Engineer: The site on this four helix bundle protein from the Parcubacteria group mixes aromatic and aliphatic side chains with charged ones. A nanobody has to cover the greasy parts of those helices without burying polar groups that have no partner.

The target is: MSFIDQLPNKRSSWVIGDQLLRSATSIGANMIEGRAASTRLELKKFNEIALKSANETRYWLLLLRDAKLMLTQEEAITKLLCELEELTRMIASGIIKLKQKL

The starting nanobody is: QVQLVESGGGLVQAGGSLRLSCVVSGSISSTYAMGWYRQAPGKQRELVAAIASTGSTLYVDSVKGRFTISKDNAKKTVYLQMNSLKPEDTADYFCNLIDYSYGYRSVWGQGTQVTVSS

Predicted structure:
């Protein structure tokens, strides 16, 4: 079940959830586009966009947690933050390796 | 050290407008987010508006359509344009910065008072 499907039916939660869904899907979309890249420079560009999207997703998750809009979902938010942190590290490491080869 | 200085608060009649500014001083990365919060006496500090490093914005329902957050990266300044002010908007307004490069370190300003008279 998607984290977004568990959001409460309050309007402020919906606004944060909408931004969260958009930024989170952008991570995956840019990583997929990067797999189709024809050059290392193009691959690095897509991974940089994915990294920016991951940073934005983390910001929205922190706002959701700290604004206490989903107190019953705090454990789920914390787990998502941990998973996102691992993904962010992988993307950043890949960018560094690509920069060194360019 | 990173410091945030808010300005632009004051006394205004209901229906009026104010523009708050938050100037960032010190060394920050190119990837940071900023938000505006407010705190009325005896109440908890609450989110008002936020702008991510990508430029994406978010507003709470009570201010949507009335408030606009914007960022000038060259001046390291975030603005909150507040239109159609209501007495319930009366509060101390604080800006907050999260710098993604420093482990998402959060920095707060000292606040600026907004008073909306009826």
């Amino acid at each position: 079940m998607s984290f977004i499907d568990q959001l409460p039916n309050k309007r402020s939660s919906w606004v944060i959830g909408d931004q969260l869904l958009r930024s989170a899907t952008s991570i995956g979309a840019n990583m997929i586009e990067g797999r189709a890249a024809s050059t290392r420079l193009e691959l690095k560009k897509f991974n940089e966009i994915a990294l920016k999207s991951a940073n934005e997703t983390r910001y929205w998750l922190l706002l959701l947690r700290d604004a206490k809009l989903m107190l019953t979902q705090e454990e789920a938010i914390t787990k998502l933050l941990c998973e996102l942190e691992e993904l962010t590290r992988m993307i950043a490491s890949g960018i560094i390796k690509l920069k060194q080869k360019l | 050290q990173v410091q945030l200085v808010e300005s632009g608060g004051g006394l205004v009649q209901a229906g009026g407008s104010l523009r708050l500014s938050c100037v960032v001083s010190g060394s920050i990365s190119s990837t940071y987010a900023m938000g505006w919060y407010r705190q009325a006496p005896g109440k908890q500090r609450e989110l008002v508006a936020a702008i991510a490093s990508t430029g994406s914005t978010l507003y709470v329902d009570s201010v949507k359509g009335r408030f606009t957050i914007s960022k000038d990266n060259a001046k390291k300044t975030v603005y909150l344009q507040m239109n159609s002010l209501k007495p319930e908007d009366t509060a101390d307004y604080f800006c907050n910065l999260i710098d993604y490069s420093y482990g998402y370190r959060s920095v707060w300003g000292q606040g600026t008072q907004v008073t909306v008279s009826s």

Analyst: Every structure and effect here comes from comparing computer predictions of the interface, and nothing is measured. Numbering is sequential along each chain, with no antibody scheme. Each step is judged against the parent, the best design so far.

Engineer: I'm thinking about S56P and L58R in the binder's CDR2. S56 hydrogen-bonds to target R22 and E56, and L58 rests on target I16 and W60. Worth it?

Analyst: Probably not; binding is predicted to fall sharply, so the parent stays. No reliable bound arrangement emerges. Proline removes a hydroxyl and arginine brings charge to a greasy patch, so either could be responsible.

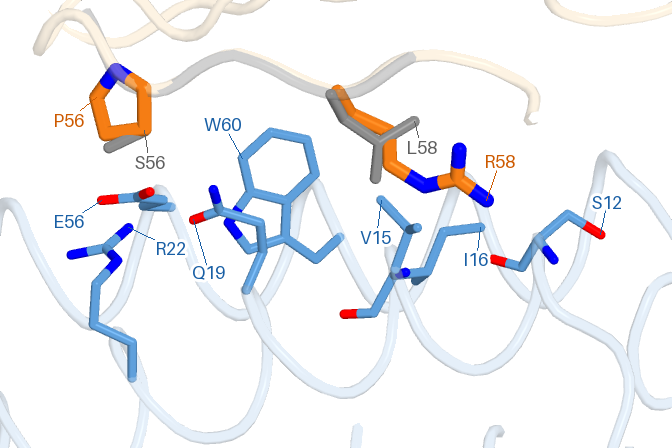
Binder S56P and L58R, laid onto the parent's pose near target I16, R22, E56 and W60, with old side chains gray, new ones orange and target residues blue. In every panel, a dashed line is a polar contact in that particular model; the text goes by what most predictions agree on, which may be fewer bonds.

Engineer: Binder T57 makes a backbone hydrogen bond to target Q19, while S106 in CDR3 has no lasting contact. Is T57L with S106P deleterious to binding?

Analyst: No, it is predicted to be advantageous, and both edits carry forward. The backbone bond survives, and P106 has no lasting contact either. Binder Y104 gains packing against target Y59, while binder M34 loses its backbone bond to that tyrosine. The contacts don't clearly explain the gain, though proline may stiffen CDR3.

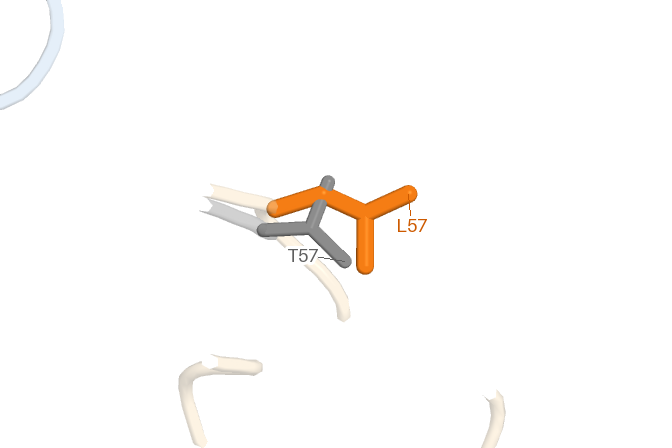
Binder T57L, with no target residue close enough to be drawn.

Engineer: Next come I51V and T54Y in CDR2. Binder I51 has no regular partner, but T54 sits against target E56 and hydrogen-bonds to it. Would this variant bind weaker than the parent, or stronger?

Analyst: Much weaker, the prediction suggests, with no dependable placement on the target. A tyrosine may be too long to put its hydroxyl where threonine does, although I51V could contribute.

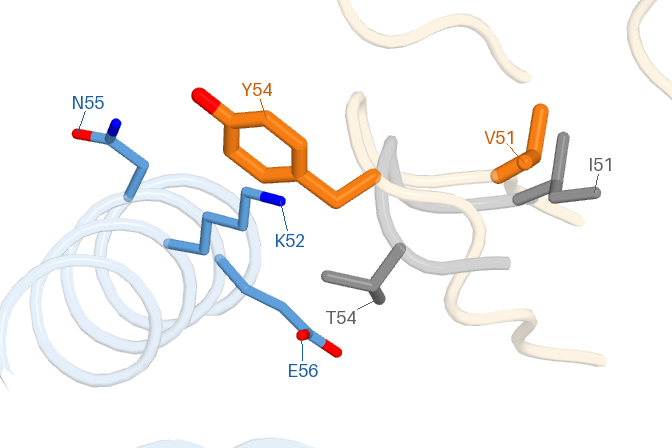
Binder T54Y and I51V, with target K52, N55 and E56.

Engineer: Any binding penalty from T54Y with L58V? Binder T54 has that bond to target E56, and binder L58 now covers target V15, I16 and W60.

Analyst: Yes, a large predicted penalty. Y54 leaves target E56 and leans on target K52. V58 touches target V15, Q19 and W60, while binder L47 picks up I16. Since the greasy patch stays covered, the lost hydrogen bond is the likelier cause.

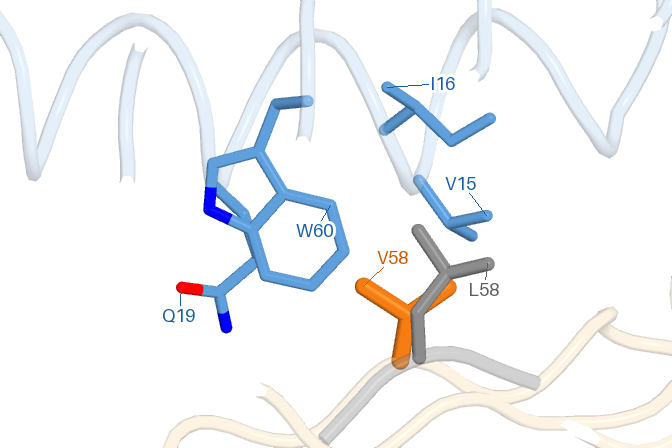
Binder L58V beside target V15, I16, Q19 and W60.

Engineer: Will T54Y with Y104N let the binder engage more strongly? T54 holds target E56, and Y104 in CDR3 hydrogen-bonds to the side chain and backbone of target N55 while lying against target R58, Y59 and L62.

Analyst: No, far less strongly in the model, and the complex is too uncertain to read contacts from. Disturbing both loops together plausibly leaves too little to position the nanobody.

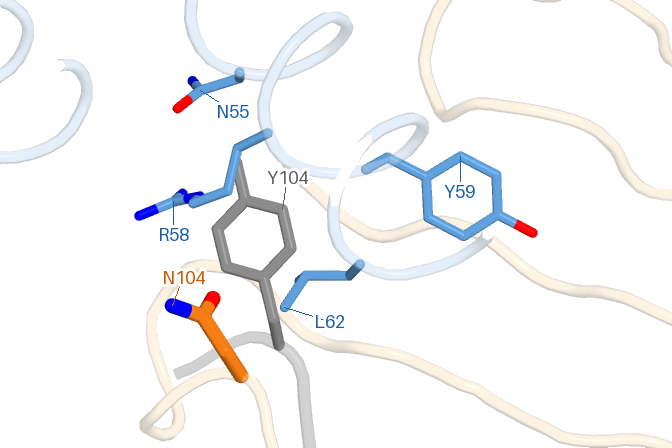
Binder Y104N with target N55, R58, Y59 and L62.

Engineer: Then take L58V with Y104N, changing the leucine on the target's W60 patch and the tyrosine across target R58 and L62. Is that a weaker or stronger partner?

Analyst: Much weaker, it appears from the prediction. V58 again meets target V15, Q19 and W60. N104 still touches target R58 and L62 and hydrogen-bonds to R58, but loses N55 and Y59. A small amide probably cannot replace the ring's broad surface, though neither edit is isolated.

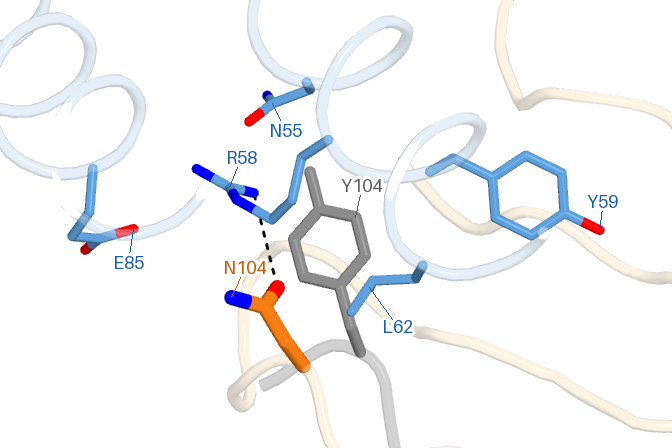
Binder Y104N among target N55, R58, Y59, L62 and E85.

Engineer: How about L57T and Y100S? Binder L57 bonds through its backbone to target Q19, and Y100 in CDR3 lies against target N55 and Y59. Worth it?

Analyst: Probably, yes. A gain in binding is predicted, and this becomes the parent. The restored T57 keeps the backbone bond, S100 makes no lasting contact, and the nanobody shifts. Binder M34 regains its bond to target Y59, T54 reaches target K52, and L58 reaches target Q19. Binder Y104 gives up target N55 and Y59, and now bonds to target R58 and R65. Removing a bulky ring may let the other contacts settle better.

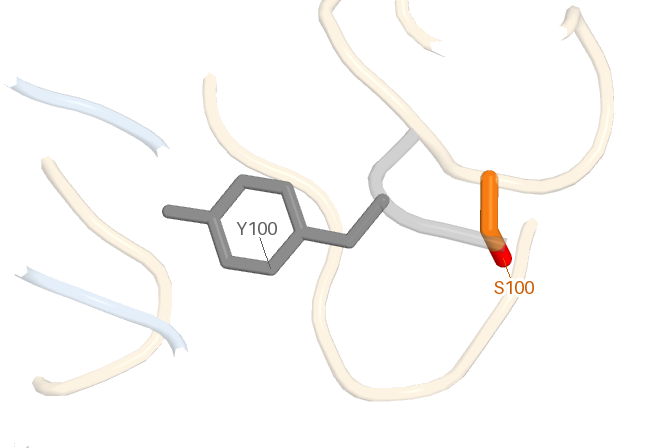
Binder Y100S, with the old binder laid onto the new pose and no target residue close enough to be drawn.

Engineer: In this parent, T54 touches target K52 and bonds to E56. Binder Y104 covers target R58 and L62, bonding to R58 and, through its backbone, R65. Is T54Y with Y104N deleterious here?

Analyst: Yes, it is predicted to be severely deleterious, again with no trustworthy pose. The shift apparently does not relieve the need for at least one of those side chains.

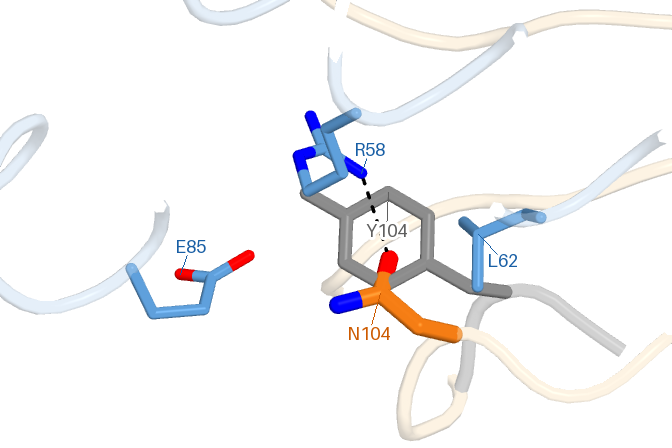
Binder Y104N near target R58, L62 and E85.

Engineer: Binder T54 and S56 both hydrogen-bond to target E56. Would the T54H and S56D variant bind weaker than the parent, or stronger?

Analyst: Far weaker, most likely, and the model finds no convincing way to seat it. Aspartate would put negative charge beside the glutamate, and histidine may fit poorly where a small hydroxyl serves.

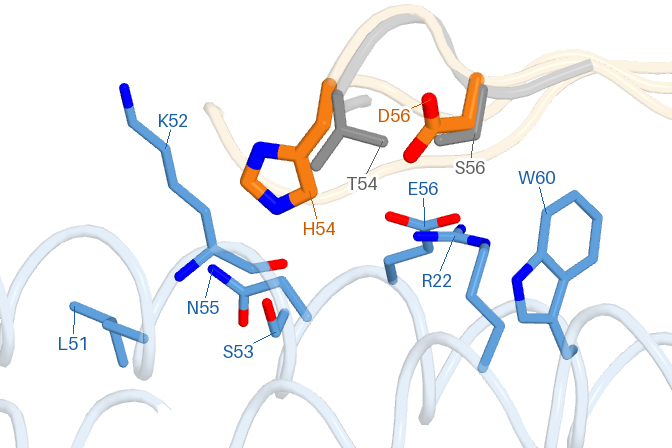
Binder S56D and T54H, laid onto the parent's pose near target R22, K52, E56 and W60.

Engineer: Binder G35 in CDR1 only grazes target Y59, while binder L58 covers target V15, I16, Q19 and W60. Any penalty from G35S with L58V?

Analyst: None; it's a predicted bonus, and both edits join the parent. V58 keeps all those partners, and S35 brushes target Y59 and L63. In the binder's framework, Y37 now meets target A67 and L47 meets target L63, which suggests closer seating. L58V also appears in earlier losing pairs, so its companion edit or the shifted pose probably matters, and it cannot take the credit alone.

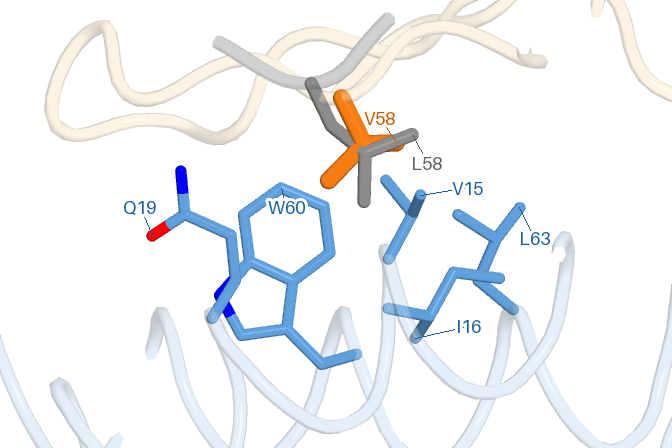
Binder L58V with target V15, I16, Q19, W60 and L63.

Engineer: Will Y104Q with P106N make the binder engage more strongly? Y104 holds target R58, L62 and R65, and P106 now rests on target D66.

Analyst: No, much less strongly, by the prediction. Q104 keeps only its packing against target R58, while N106 hydrogen-bonds to target D66. That new bond seems a poor exchange for the tyrosine's contacts and the proline's rigidity.

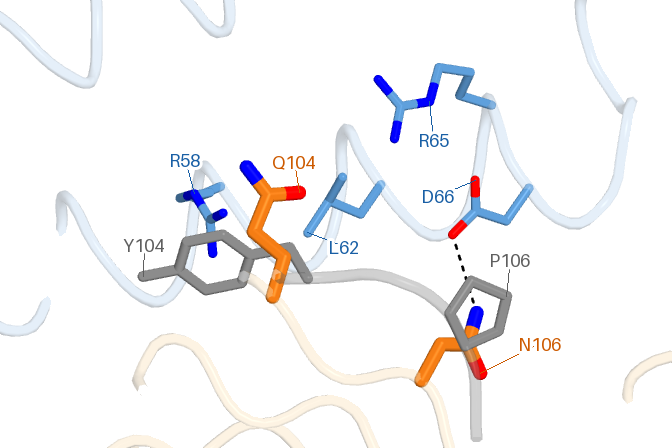
Binder Y104Q and P106N beside target R58, L62, R65 and D66.

Engineer: Consider M34I with P106S. Binder M34 in CDR1 bonds through its backbone to target Y59, and P106 touches target D66. Is this a weaker or stronger partner?

Analyst: Far weaker, as modelled. I34 merely skims target Y59, and S106 loses D66. Binder Y104 also lets go of target R58 and R65, bonding to D66 instead. Branching near the backbone at 34, or a looser CDR3, could be displacing these contacts.

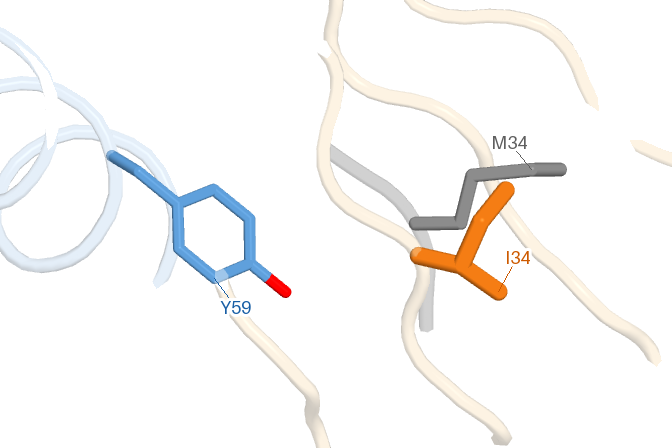
Binder M34I next to target Y59.

Engineer: I'm thinking about I51F and I98V. Binder I51 just brushes target Y59, and I98 in CDR3 presses against it. Worth it?

Analyst: Probably not; binding is predicted to fall. Both new residues keep those contacts, and binder D61 gains packing against target R11, so the contacts don't explain the loss.

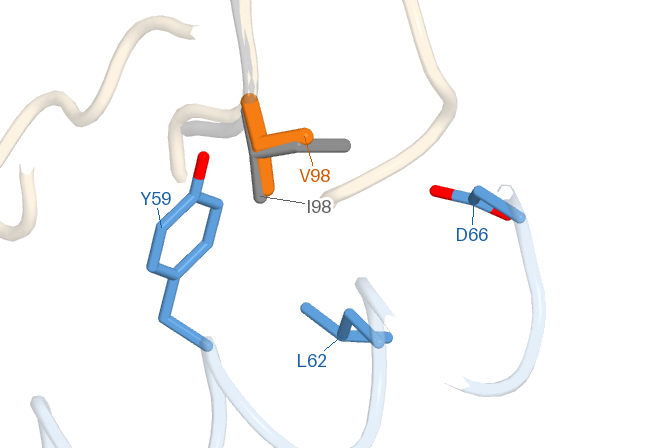
Binder I98V with target Y59, L62 and D66.

Engineer: At those same isoleucines by target Y59, is I51L with I98F deleterious?

Analyst: Yes, strongly so in the prediction. L51 still hardly reaches Y59, while F98 spreads over target Y59, L62 and D66. Touching more residues need not mean fitting better, and the ring may crowd the interface, though I51L could share the blame.

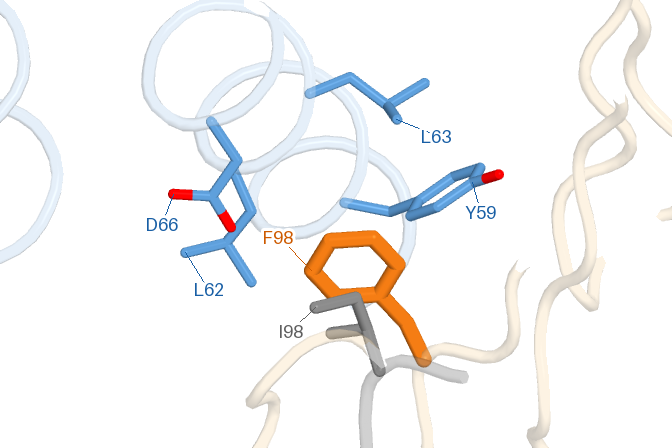
Binder I98F among target Y59, L62, L63 and D66.

Engineer: Now pair I98F with M34N. Binder I98 leans on target Y59, and M34 has the backbone bond to it. Weaker than the parent, or stronger?

Analyst: Weaker, most likely, though the predicted drop is smaller than in the previous step. N34 keeps the bond, and F98 again covers target Y59, L62 and D66. Both smaller and larger replacements at 98 appear in losing pairs, which hints that isoleucine's shape suits the space.

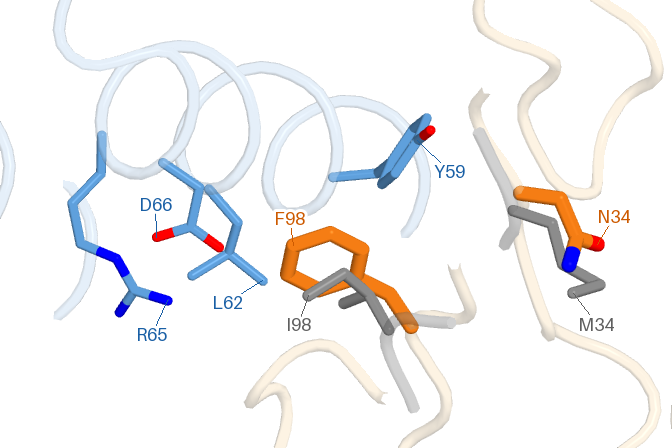
Binder I98F and M34N near target Y59, L62, R65 and D66.

Engineer: Any binding penalty from S56R with Y104E? Binder S56 bonds to target E56, and Y104 engages target R58, L62 and R65.

Analyst: Yes, a penalty is expected. E104 forms a salt bridge with target R58 and still touches L62, but loses the bond to R65. Binder R56 lies against target E56 and R22, close to the latter's positive charge. That repulsion and the missing ring may outweigh the salt bridge.

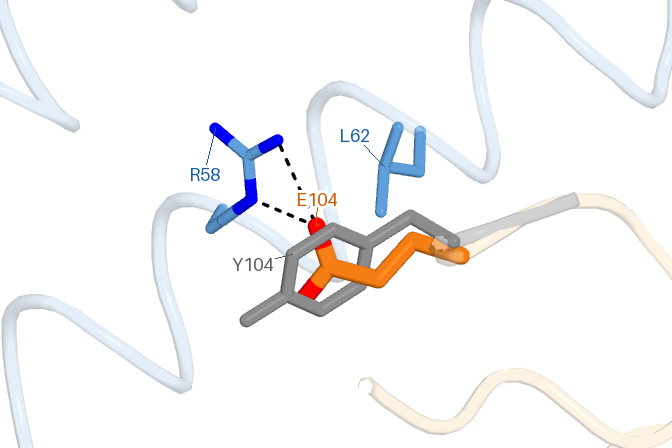
Binder Y104E beside target R58 and L62.

Engineer: Binder A33 in CDR1 sits on target Y59, and A52 in CDR2 sits on target E56, Y59 and W60. Will A33Y with A52L let it engage more strongly?

Analyst: No, far less strongly according to the model, which yields no credible complex. The alanines probably allow a close approach to the helix that one or both larger side chains block.

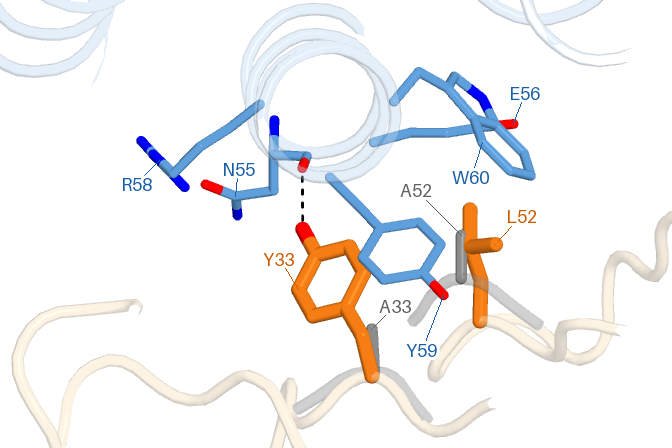
Binder A52L and A33Y with target N55, E56, R58, Y59 and W60.

Engineer: Which design comes out best overall?

Analyst: The one carrying G35S, L58V, Y100S and S106P, with position 57 back to threonine. It is predicted to bind far better than the start.

Its sequence is: QVQLVESGGGLVQAGGSLRLSCVVSGSISSTYAMSWYRQAPGKQRELVAAIASTGSTVYVDSVKGRFTISKDNAKKTVYLQMNSLKPEDTADYFCNLIDSSYGYRPVWGQGTQVTVSS

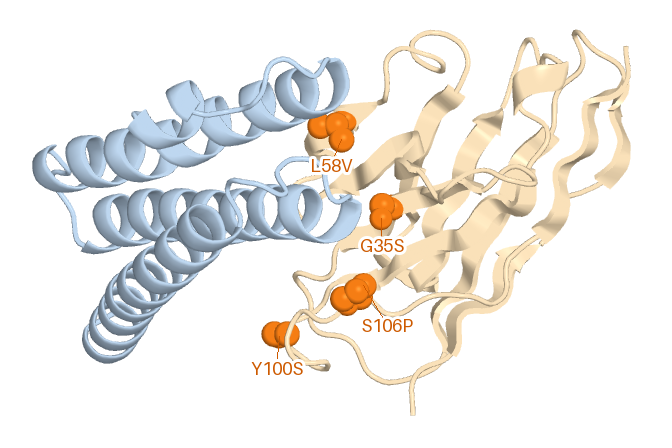
The whole final complex, with the target pale blue, the binder pale orange and side chains that differ from the start as orange spheres.

Engineer: So what does this target want from a binder?

Analyst: The predictions favor a close fit around target Y59, made by binder alanines at 33, 50 and 52, isoleucine at 98 and the backbone of M34. They favor small hydroxyl side chains at binder 54 and 56 for target E56, and an aliphatic residue at 58 for the target's V15, I16 and W60 patch. Binder 57 holds target Q19 through its backbone, with either threonine or leucine.

In CDR3, they favor tyrosine at 104 across target R58 and L62, proline at 106 against target D66, and probably a small residue at 100. The framework contributes too, with Y37 on target A67, L47 on target L63, and D61 in a salt bridge with target R11.

Because the edits come in pairs, preferences at single positions remain inferences. With that caution, the predictions argue against bulk at binder 33, 52 and 54, proline or charge at 56, arginine at 58, resizing 98, and trading the ring at 104 for a smaller polar side chain.